Q: The target is a bacterial acyltransferase: MKKIFKEVYLLLYYTLVAMVNFLPDSQFGNKIRGSVYKLFIRKAGQNLQISKSVNILNPRNIEIGDNVYIGFGSWINAMGNIKIDDEVIVGPYVCISSGNHTKINGSFRFGEHSKSPVKIGKGCWLAAHVVLLAGSNIPEGSCVAAGGVGRIEEEESSIFGGVPAKKILK

The starting minibinder is: SEAERMKDYKEKLAEGAKLIAESLDSFSDFLAALAILASDPGNAKKNGAKAAKEYAKLLADLQKLVDHLDDDFDRLDRQGEKDDDGDNVFPNYN

Predicted structure:
């Protein structure tokens, strides 16, 4: 019984997402995609804009504020919860995960998942190709420079970058 | 009991089917409004407003369906039921 409900849920979700993916990468098209994703997101504010080819897994564990933009090709997996506050810009090809595989008997394939929430403060900008690891907590008004990869756990607004991502020039 | 569990599942499936049918009806109404908007450009403001209303109705019906499926998951989790693949609705292959 539960497996059937899961398959119906997934079919509905991915069918609707596929249908709106035809819409242009424009403010109107992005808002229509936002309205469809909002059906599945735990809590989403006003004016959500989602570009083409975005993939969101576990939307039930995501909270999104007002005026958020999610750029082309980004991949977001909220296994362990993700909160995206107001006015956040998620750039193209950004990867965000709040979960990890763990190792059992020398293998990650069947280990239990670990979960650590990700929080992205108001007004942050994640530039292109950023990878945020589980447990990241990005203070409001921060920027993560293009290609930055890491778990960012900071209290002060800054610019972060590099691999692993670290505080750079303010 | 098993009889009570089976009755509950049947009622949830029937309600889900009803919500799917309602969403298909509102989707059809939305498509009809789009067709009028596309075929009658001289009344674009009026027809655009109608299409927006039908879209909002479609989203509301879809929200009821999604909430129903979410409620079924929450109830089964409280009863300790799990599927063979674990607790996640979405596979995690990071």
């Amino acid at each position: 019984m539960k497996k059937i409900f899961k398959e119906v849920y997934l079919l509905l979700y991915y069918t609707l997402v596929a249908m709106v993916n035809f819409l242009p990468d424009s403010q109107f098209g992005n808002k229509i995609r936002g309205s469809v994703y909002k059906l599945f997101i735990r809590k989403a504010g006003q004016n959500l804009q989602i570009s083409k080819s975005v993939n969101i897994l576990n939307p039930r564990n995501i909270e999104i504020g007002d005026n958020v933009y999610i750029g082309f090709g980004s991949w977001i997996n909220a296994m362990g919860n993700i909160k995206i506050d107001d006015e956040v810009i998620v750039g193209p090809y950004v990867c965000i995960s709040s979960g990890n595989h763990t190792k059992i008997n020398g293998s990650f394939r069947f280990g239990e998942h670990s979960k650590s929430p990700v929080k992205i403060g108001k007004g942050c900008w994640l530039a292109a190709h950023v990878v945020l690891l589980a447990g990241s907590n990005i203070p409001e008004g921060s920027c993560v420079a293009a290609g930055g990869v890491g778990r960012i756990e900071e209290e002060e607004s800054s610019i972060f970058g590099g691999v692993p991502a670290k505080k750079i020039l303010k | 009991s098993e009889a009570e569990r089976m009755k509950d599942y049947k009622e949830k499936l029937a309600e889900g089917a009803k919500l799917i049918a309602e969403s298909l009806d509102s989707f059809s109404d939305f498509l009809a409004a789009l067709a009028i908007l596309a075929s009658d450009p001289g009344n674009a403001k009026k027809n655009g407003a109608k299409a927006a209303k039908e879209y909002a109705k479609l989203l509301a019906d879809l929200q009821k369906l999604v909430d129903h499926l979410d409620d079924d998951f929450d109830r089964l989790d409280r009863q300790g039921e799990k599927d063979d693949d674990g607790d996640n609705v979405f596979p995690n292959y990071n």

A: All structures and effects on binding here come from computed models of the complex, not from measurements.

Q: In the first trial, what happens with leucine in place of the binder's Tyr55 and tryptophan in place of Asp74?

A: Predicted affinity falls. Tyr55 rests against target Ile32 and hydrogen-bonds to target Ser35, while leucine, lacking a hydroxyl, only grazes Ile32. Tryptophan reaches target Phe5 but gives up Asp74's salt bridge to target Arg60. Either polar loss could matter, and the start remains the running best.

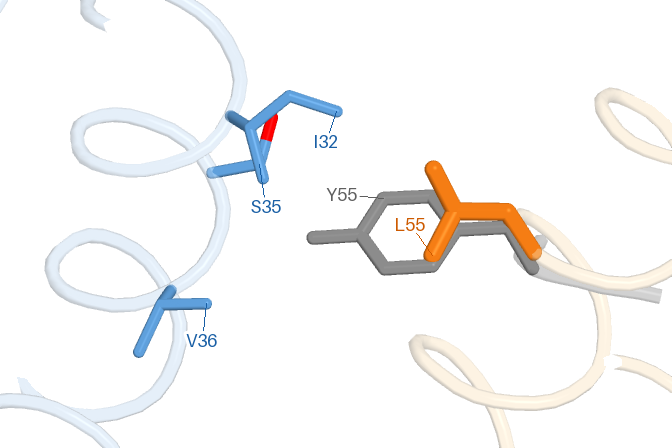
Leucine (orange) in place of the binder's Tyr55 (gray), with target Ile32, Ser35 and Val36 in blue. The close-ups each come from a single predicted structure, whose polar contacts are dashed; some don't hold up in repeat predictions, and the text doesn't count them.

Q: What about phenylalanine in place of Gln63, serine in place of Leu69, tryptophan in place of Phe90 and tyrosine in place of Asn94?

A: Predicted binding is far weaker. Originally, Gln63 hydrogen-bonds to target Leu39's backbone, Leu69 covers target Val8 and Tyr9, Phe90 nestles among target residues including Tyr13 and Tyr14, and Asn94 hydrogen-bonds to target Asn77 and Ser97. The variant cannot be placed reliably, and no single mutation can be blamed.

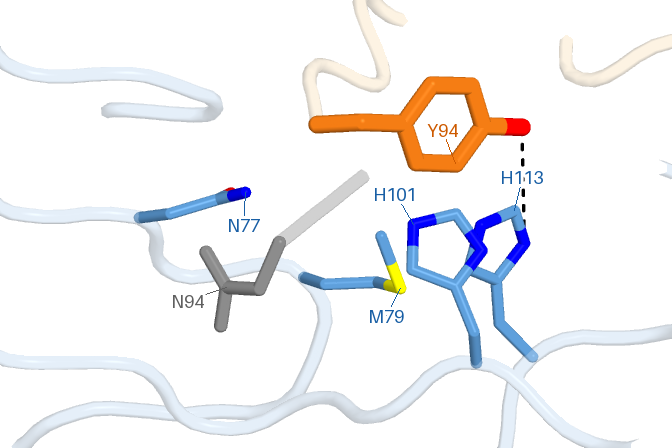
Tyrosine in place of Asn94, old binder overlaid on the new pose, with target Asn77, Met79, His101 and His113.

Q: And isoleucine in place of Val66, with phenylalanine in place of Asn88?

A: The pair is predicted to destabilize the complex severely. Val66, on the binder's second helix, sits against target Leu39 and Phe40, while Asn88 in its tail brushes target Met79. Larger side chains might crowd either site, but the new pose is too uncertain to tell.

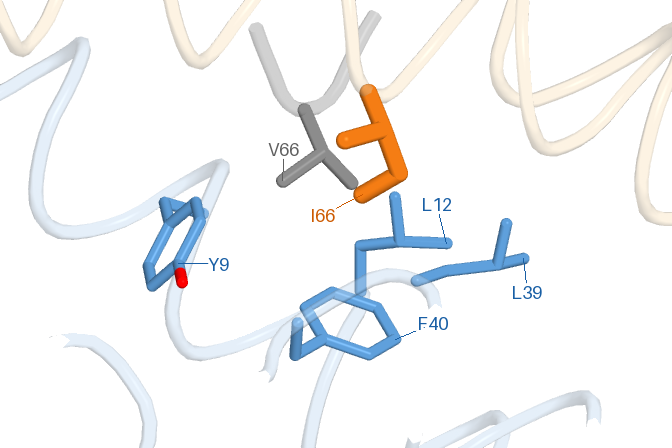
Isoleucine in place of Val66, with target Tyr9, Leu12, Leu39 and Phe40.

Q: How does leucine in place of Asp87 fare?

A: It comes out ahead in the prediction and becomes the running best. Neither side chain holds a steady contact with the target. The binder shifts, and its Leu13 and Leu76 leave target Phe5 and Lys2 respectively, so the contacts do not explain the gain.

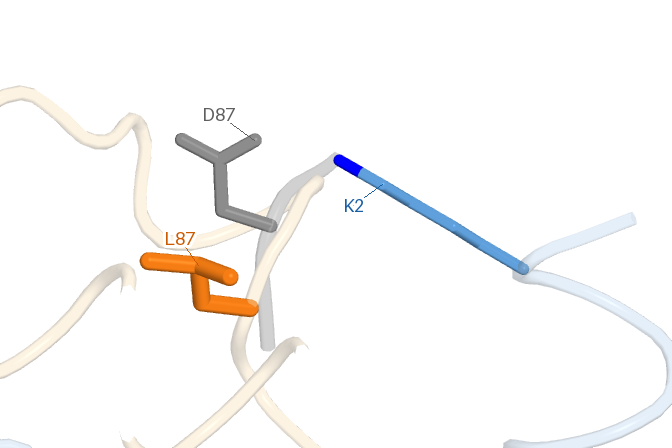
Leucine in place of Asp87, with target Lys2.

Q: What does lysine in place of Arg5 do?

A: Predicted affinity is essentially unchanged, so arginine stays. It lies on the binder's first helix and only skims target Met1. Lysine keeps the positive charge and has little contact to lose.

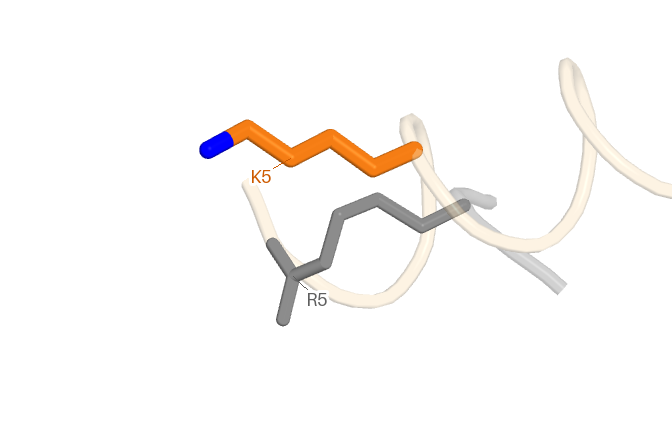
Lysine in place of Arg5, with no target residue near enough to draw.

Q: And glutamate in place of Asn88?

A: The prediction comes out level. Glutamate trades a faint touch on target Met79 for packing and a hydrogen bond with target His113. The added contacts bring no net advantage, and asparagine is kept.

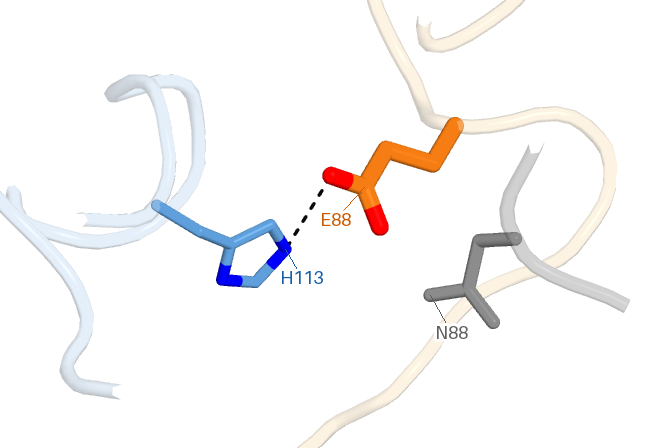
Glutamate in place of Asn88, old binder overlaid on the new pose, with target His113.

Q: What follows from proline in place of Leu59, leucine in place of Val66, isoleucine in place of Phe73 and glutamate in place of Asp84?

A: Predicted affinity falls sharply. In the running best, Leu59 and Val66 meet target Leu39, Phe73 lies against target Lys6, Tyr9 and Arg60, and Asp84 has no regular partner. No dependable pose emerges for the variant. Proline may disrupt the second helix, though this trial does not isolate it.

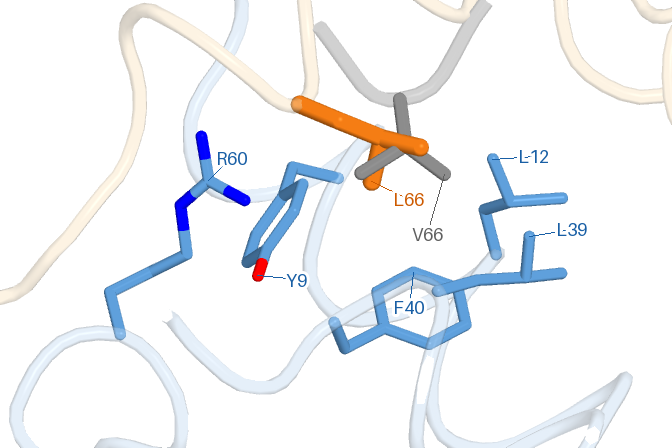
Leucine in place of Val66, with target Tyr9, Leu12, Leu39, Phe40 and Arg60.

Q: How about valine in place of Tyr55 and glutamate in place of Asp72?

A: Together they are expected to hurt. Valine loses tyrosine's hold on target Ile32 and Ser35, while binder position 72 moves from target Lys2 to Phe5. Both replacements of Tyr55 accompany a setback, suggesting that its reach and hydroxyl matter, although neither comes alone.

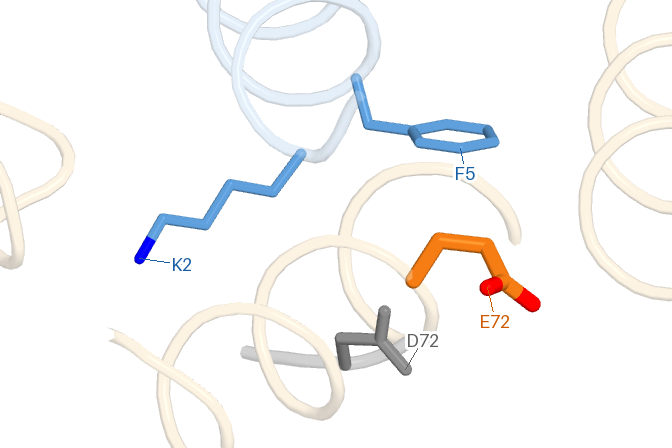
Glutamate in place of Asp72, with target Lys2 and Phe5.

Q: What happens with aspartate in place of Lys12 and tryptophan in place of Leu76?

A: Predicted binding is stronger, and both mutations enter the running best. Leu76 hardly reaches target Lys2, whereas tryptophan settles against target Phe5. Aspartate largely gives up lysine's contact with that ring, but binder Leu13 regains its own. Better burial of Phe5 is a plausible reason, with the credit belonging to the pair.

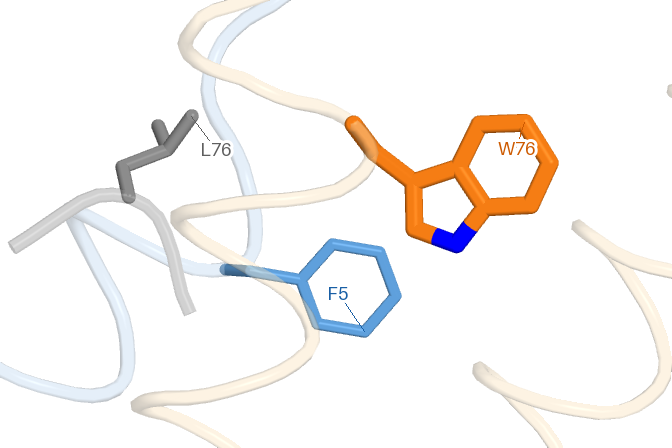
Tryptophan in place of Leu76, old binder overlaid on the new pose, with target Phe5.

Q: And glycine in place of Leu87?

A: Predicted affinity holds about steady, so leucine remains. It has no lasting target contact, and glycine, in a shifted pose, merely brushes target Asn77, Met79 and His113. A leucine side chain seems unnecessary here.

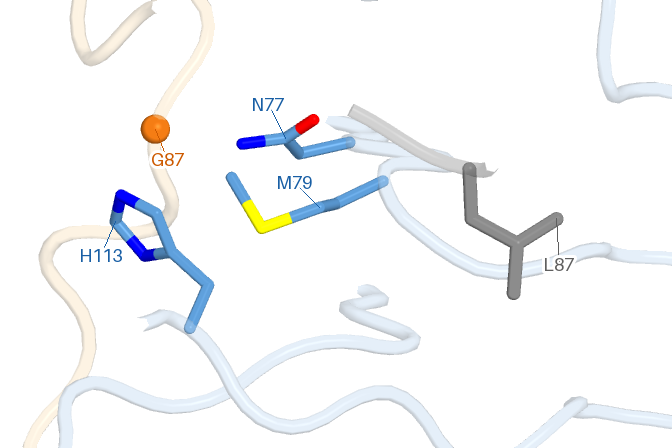
Glycine in place of Leu87, old binder overlaid on the new pose, with target Asn77, Met79 and His113.

Q: What if glycine in place of Leu87 comes with glutamate in place of Lys53, valine in place of Asp72 and leucine in place of Trp76?

A: The set roughly ties in the prediction and is not kept. Binder position 53 stays off the interface, and valine meets target Phe5 as aspartate does. Leucine at 76 touches target Lys2 instead of Phe5, and glycine's backbone hydrogen-bonds to that lysine. Gains and losses may cancel.

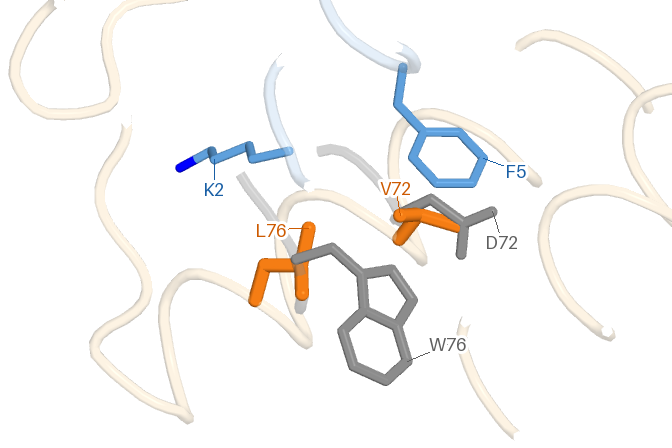
Leucine in place of Trp76 and valine in place of Asp72, old binder overlaid on the new pose, with target Lys2 and Phe5.

Q: What does serine in place of Phe90 do?

A: Predicted binding is much the same, and phenylalanine stays. Although well surrounded in the starting complex, Phe90 has no consistent target contact in this running best, and serine finds none either. That may be why losing the ring costs so little.

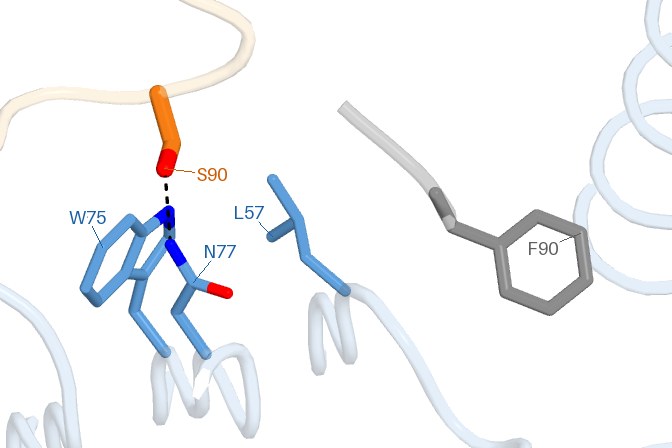
Serine in place of Phe90, old binder overlaid on the new pose, with target Leu57, Trp75 and Asn77.

Q: How about methionine in place of Gly16, asparagine in place of Asp70, valine in place of Asp72 and glycine in place of Leu87?

A: This combination is predicted to stabilize the complex and becomes the running best. Methionine reaches target Phe5 and Val8, where glycine offers no side chain. Asparagine still touches target Arg60 but loses the salt bridge, valine presents a nonpolar surface to Phe5, and Gly87 grazes target Lys6. A fuller hydrophobic enclosure of Phe5 could explain the gain, but no mutation is isolated.

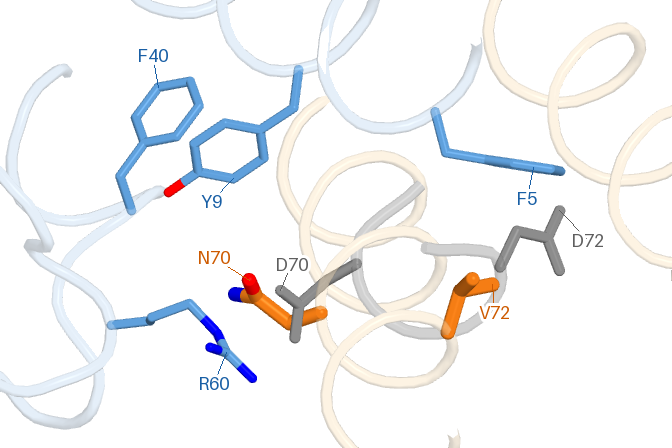
Asparagine in place of Asp70 and valine in place of Asp72, with target Phe5, Tyr9, Phe40 and Arg60.

Q: And alanine in place of Leu13, with serine in place of Val66?

A: That variant comes out behind in the prediction. Alanine still touches target Phe5, and serine keeps contact with target Phe40 while adding a hydrogen bond to target Leu39's backbone. Both shed nonpolar surface, which the new bond apparently cannot repay.

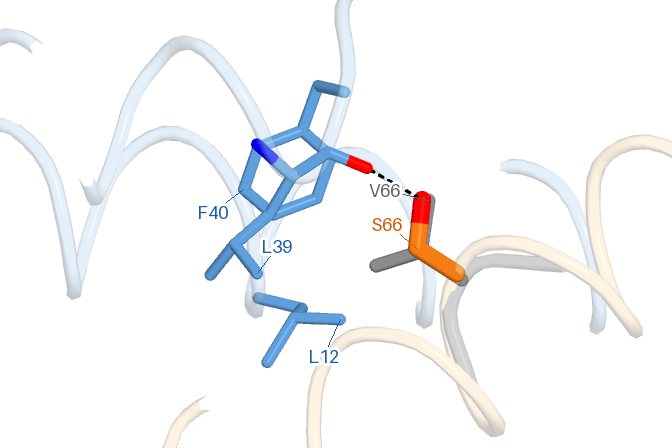
Serine in place of Val66, with target Leu12, Leu39 and Phe40.

Q: What about phenylalanine in place of the binder's Tyr9, methionine in place of Phe73, leucine in place of Trp76 and aspartate in place of Phe90?

A: Predicted affinity scarcely moves, and the running best stands. Phenylalanine adds contact with target Ile4, methionine exchanges target Arg60 for Lys2, and leucine exchanges target Phe5 for Met1. Phe90 is back among target Tyr9, Tyr13 and Tyr14 in the running best, and aspartate trades that packing for a salt bridge to target Lys6. These changes may offset one another.

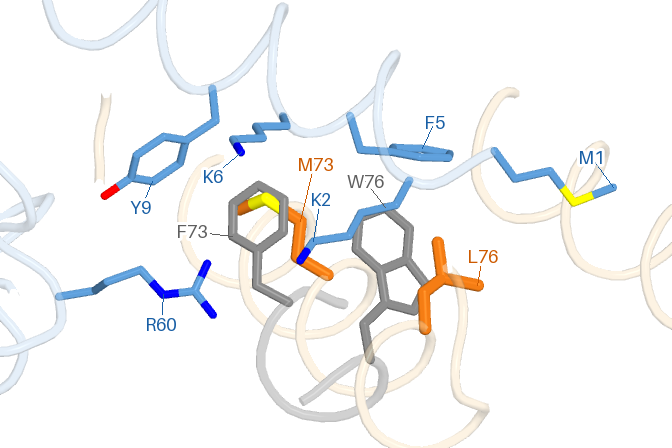
Methionine in place of Phe73 and leucine in place of Trp76, with target Met1, Lys2, Phe5, Lys6, Tyr9 and Arg60.

Q: And threonine in place of Asp74?

A: It is expected neither to help nor to hurt, so aspartate stays. Threonine loses salt bridges to target Arg42 and Arg60, keeping only a glancing contact with the latter. Those charge pairs appear dispensable, perhaps because water competes for them.

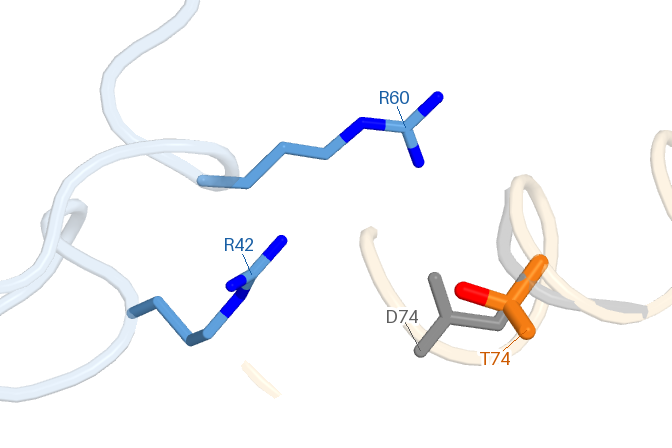
Threonine in place of Asp74, with target Arg42 and Arg60.

Q: Which design is best overall?

A: The one with aspartate in place of Lys12, methionine in place of Gly16, asparagine in place of Asp70, valine in place of Asp72, tryptophan in place of Leu76 and glycine in place of Asp87. Its predicted binding is far stronger than the start's, and its interface is modelled with confidence.

Its sequence is: SEAERMKDYKEDLAEMAKLIAESLDSFSDFLAALAILASDPGNAKKNGAKAAKEYAKLLADLQKLVDHLNDVFDRWDRQGEKDDDGGNVFPNYN

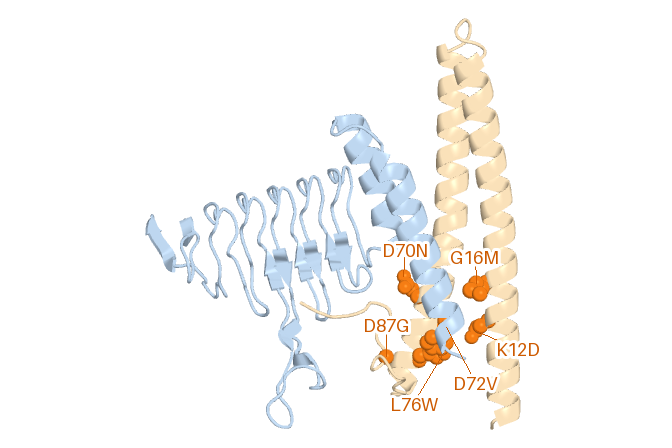
The whole final complex, target pale blue and binder pale orange, with side chains that differ from the start as orange spheres.

Q: What does this target want from a binder?

A: The predictions favor nonpolar cover for the target's helices. Binder Leu13, Met16, Leu69, Val72, Phe73 and Trp76 gather around target Phe5, while binder Leu59, Leu62 and Val66 cover the patch at target Leu39 and Phe40. They also favor keeping tyrosine at 55, which both packs and hydrogen-bonds, and valine at 66. Much of this rests on grouped mutations.

In the binder's tail, glycine or leucine is preferred to aspartate at 87. Asn94 supplies hydrogen bonds and Phe90 can pack extensively, though the ring proves replaceable, as do Asp74's salt bridges. The changes to avoid are those found in variants with weaker predicted binding, notably shorter aliphatic residues at 55, larger or polar ones at 66, small side chains at 13 or 69, and proline within the second helix.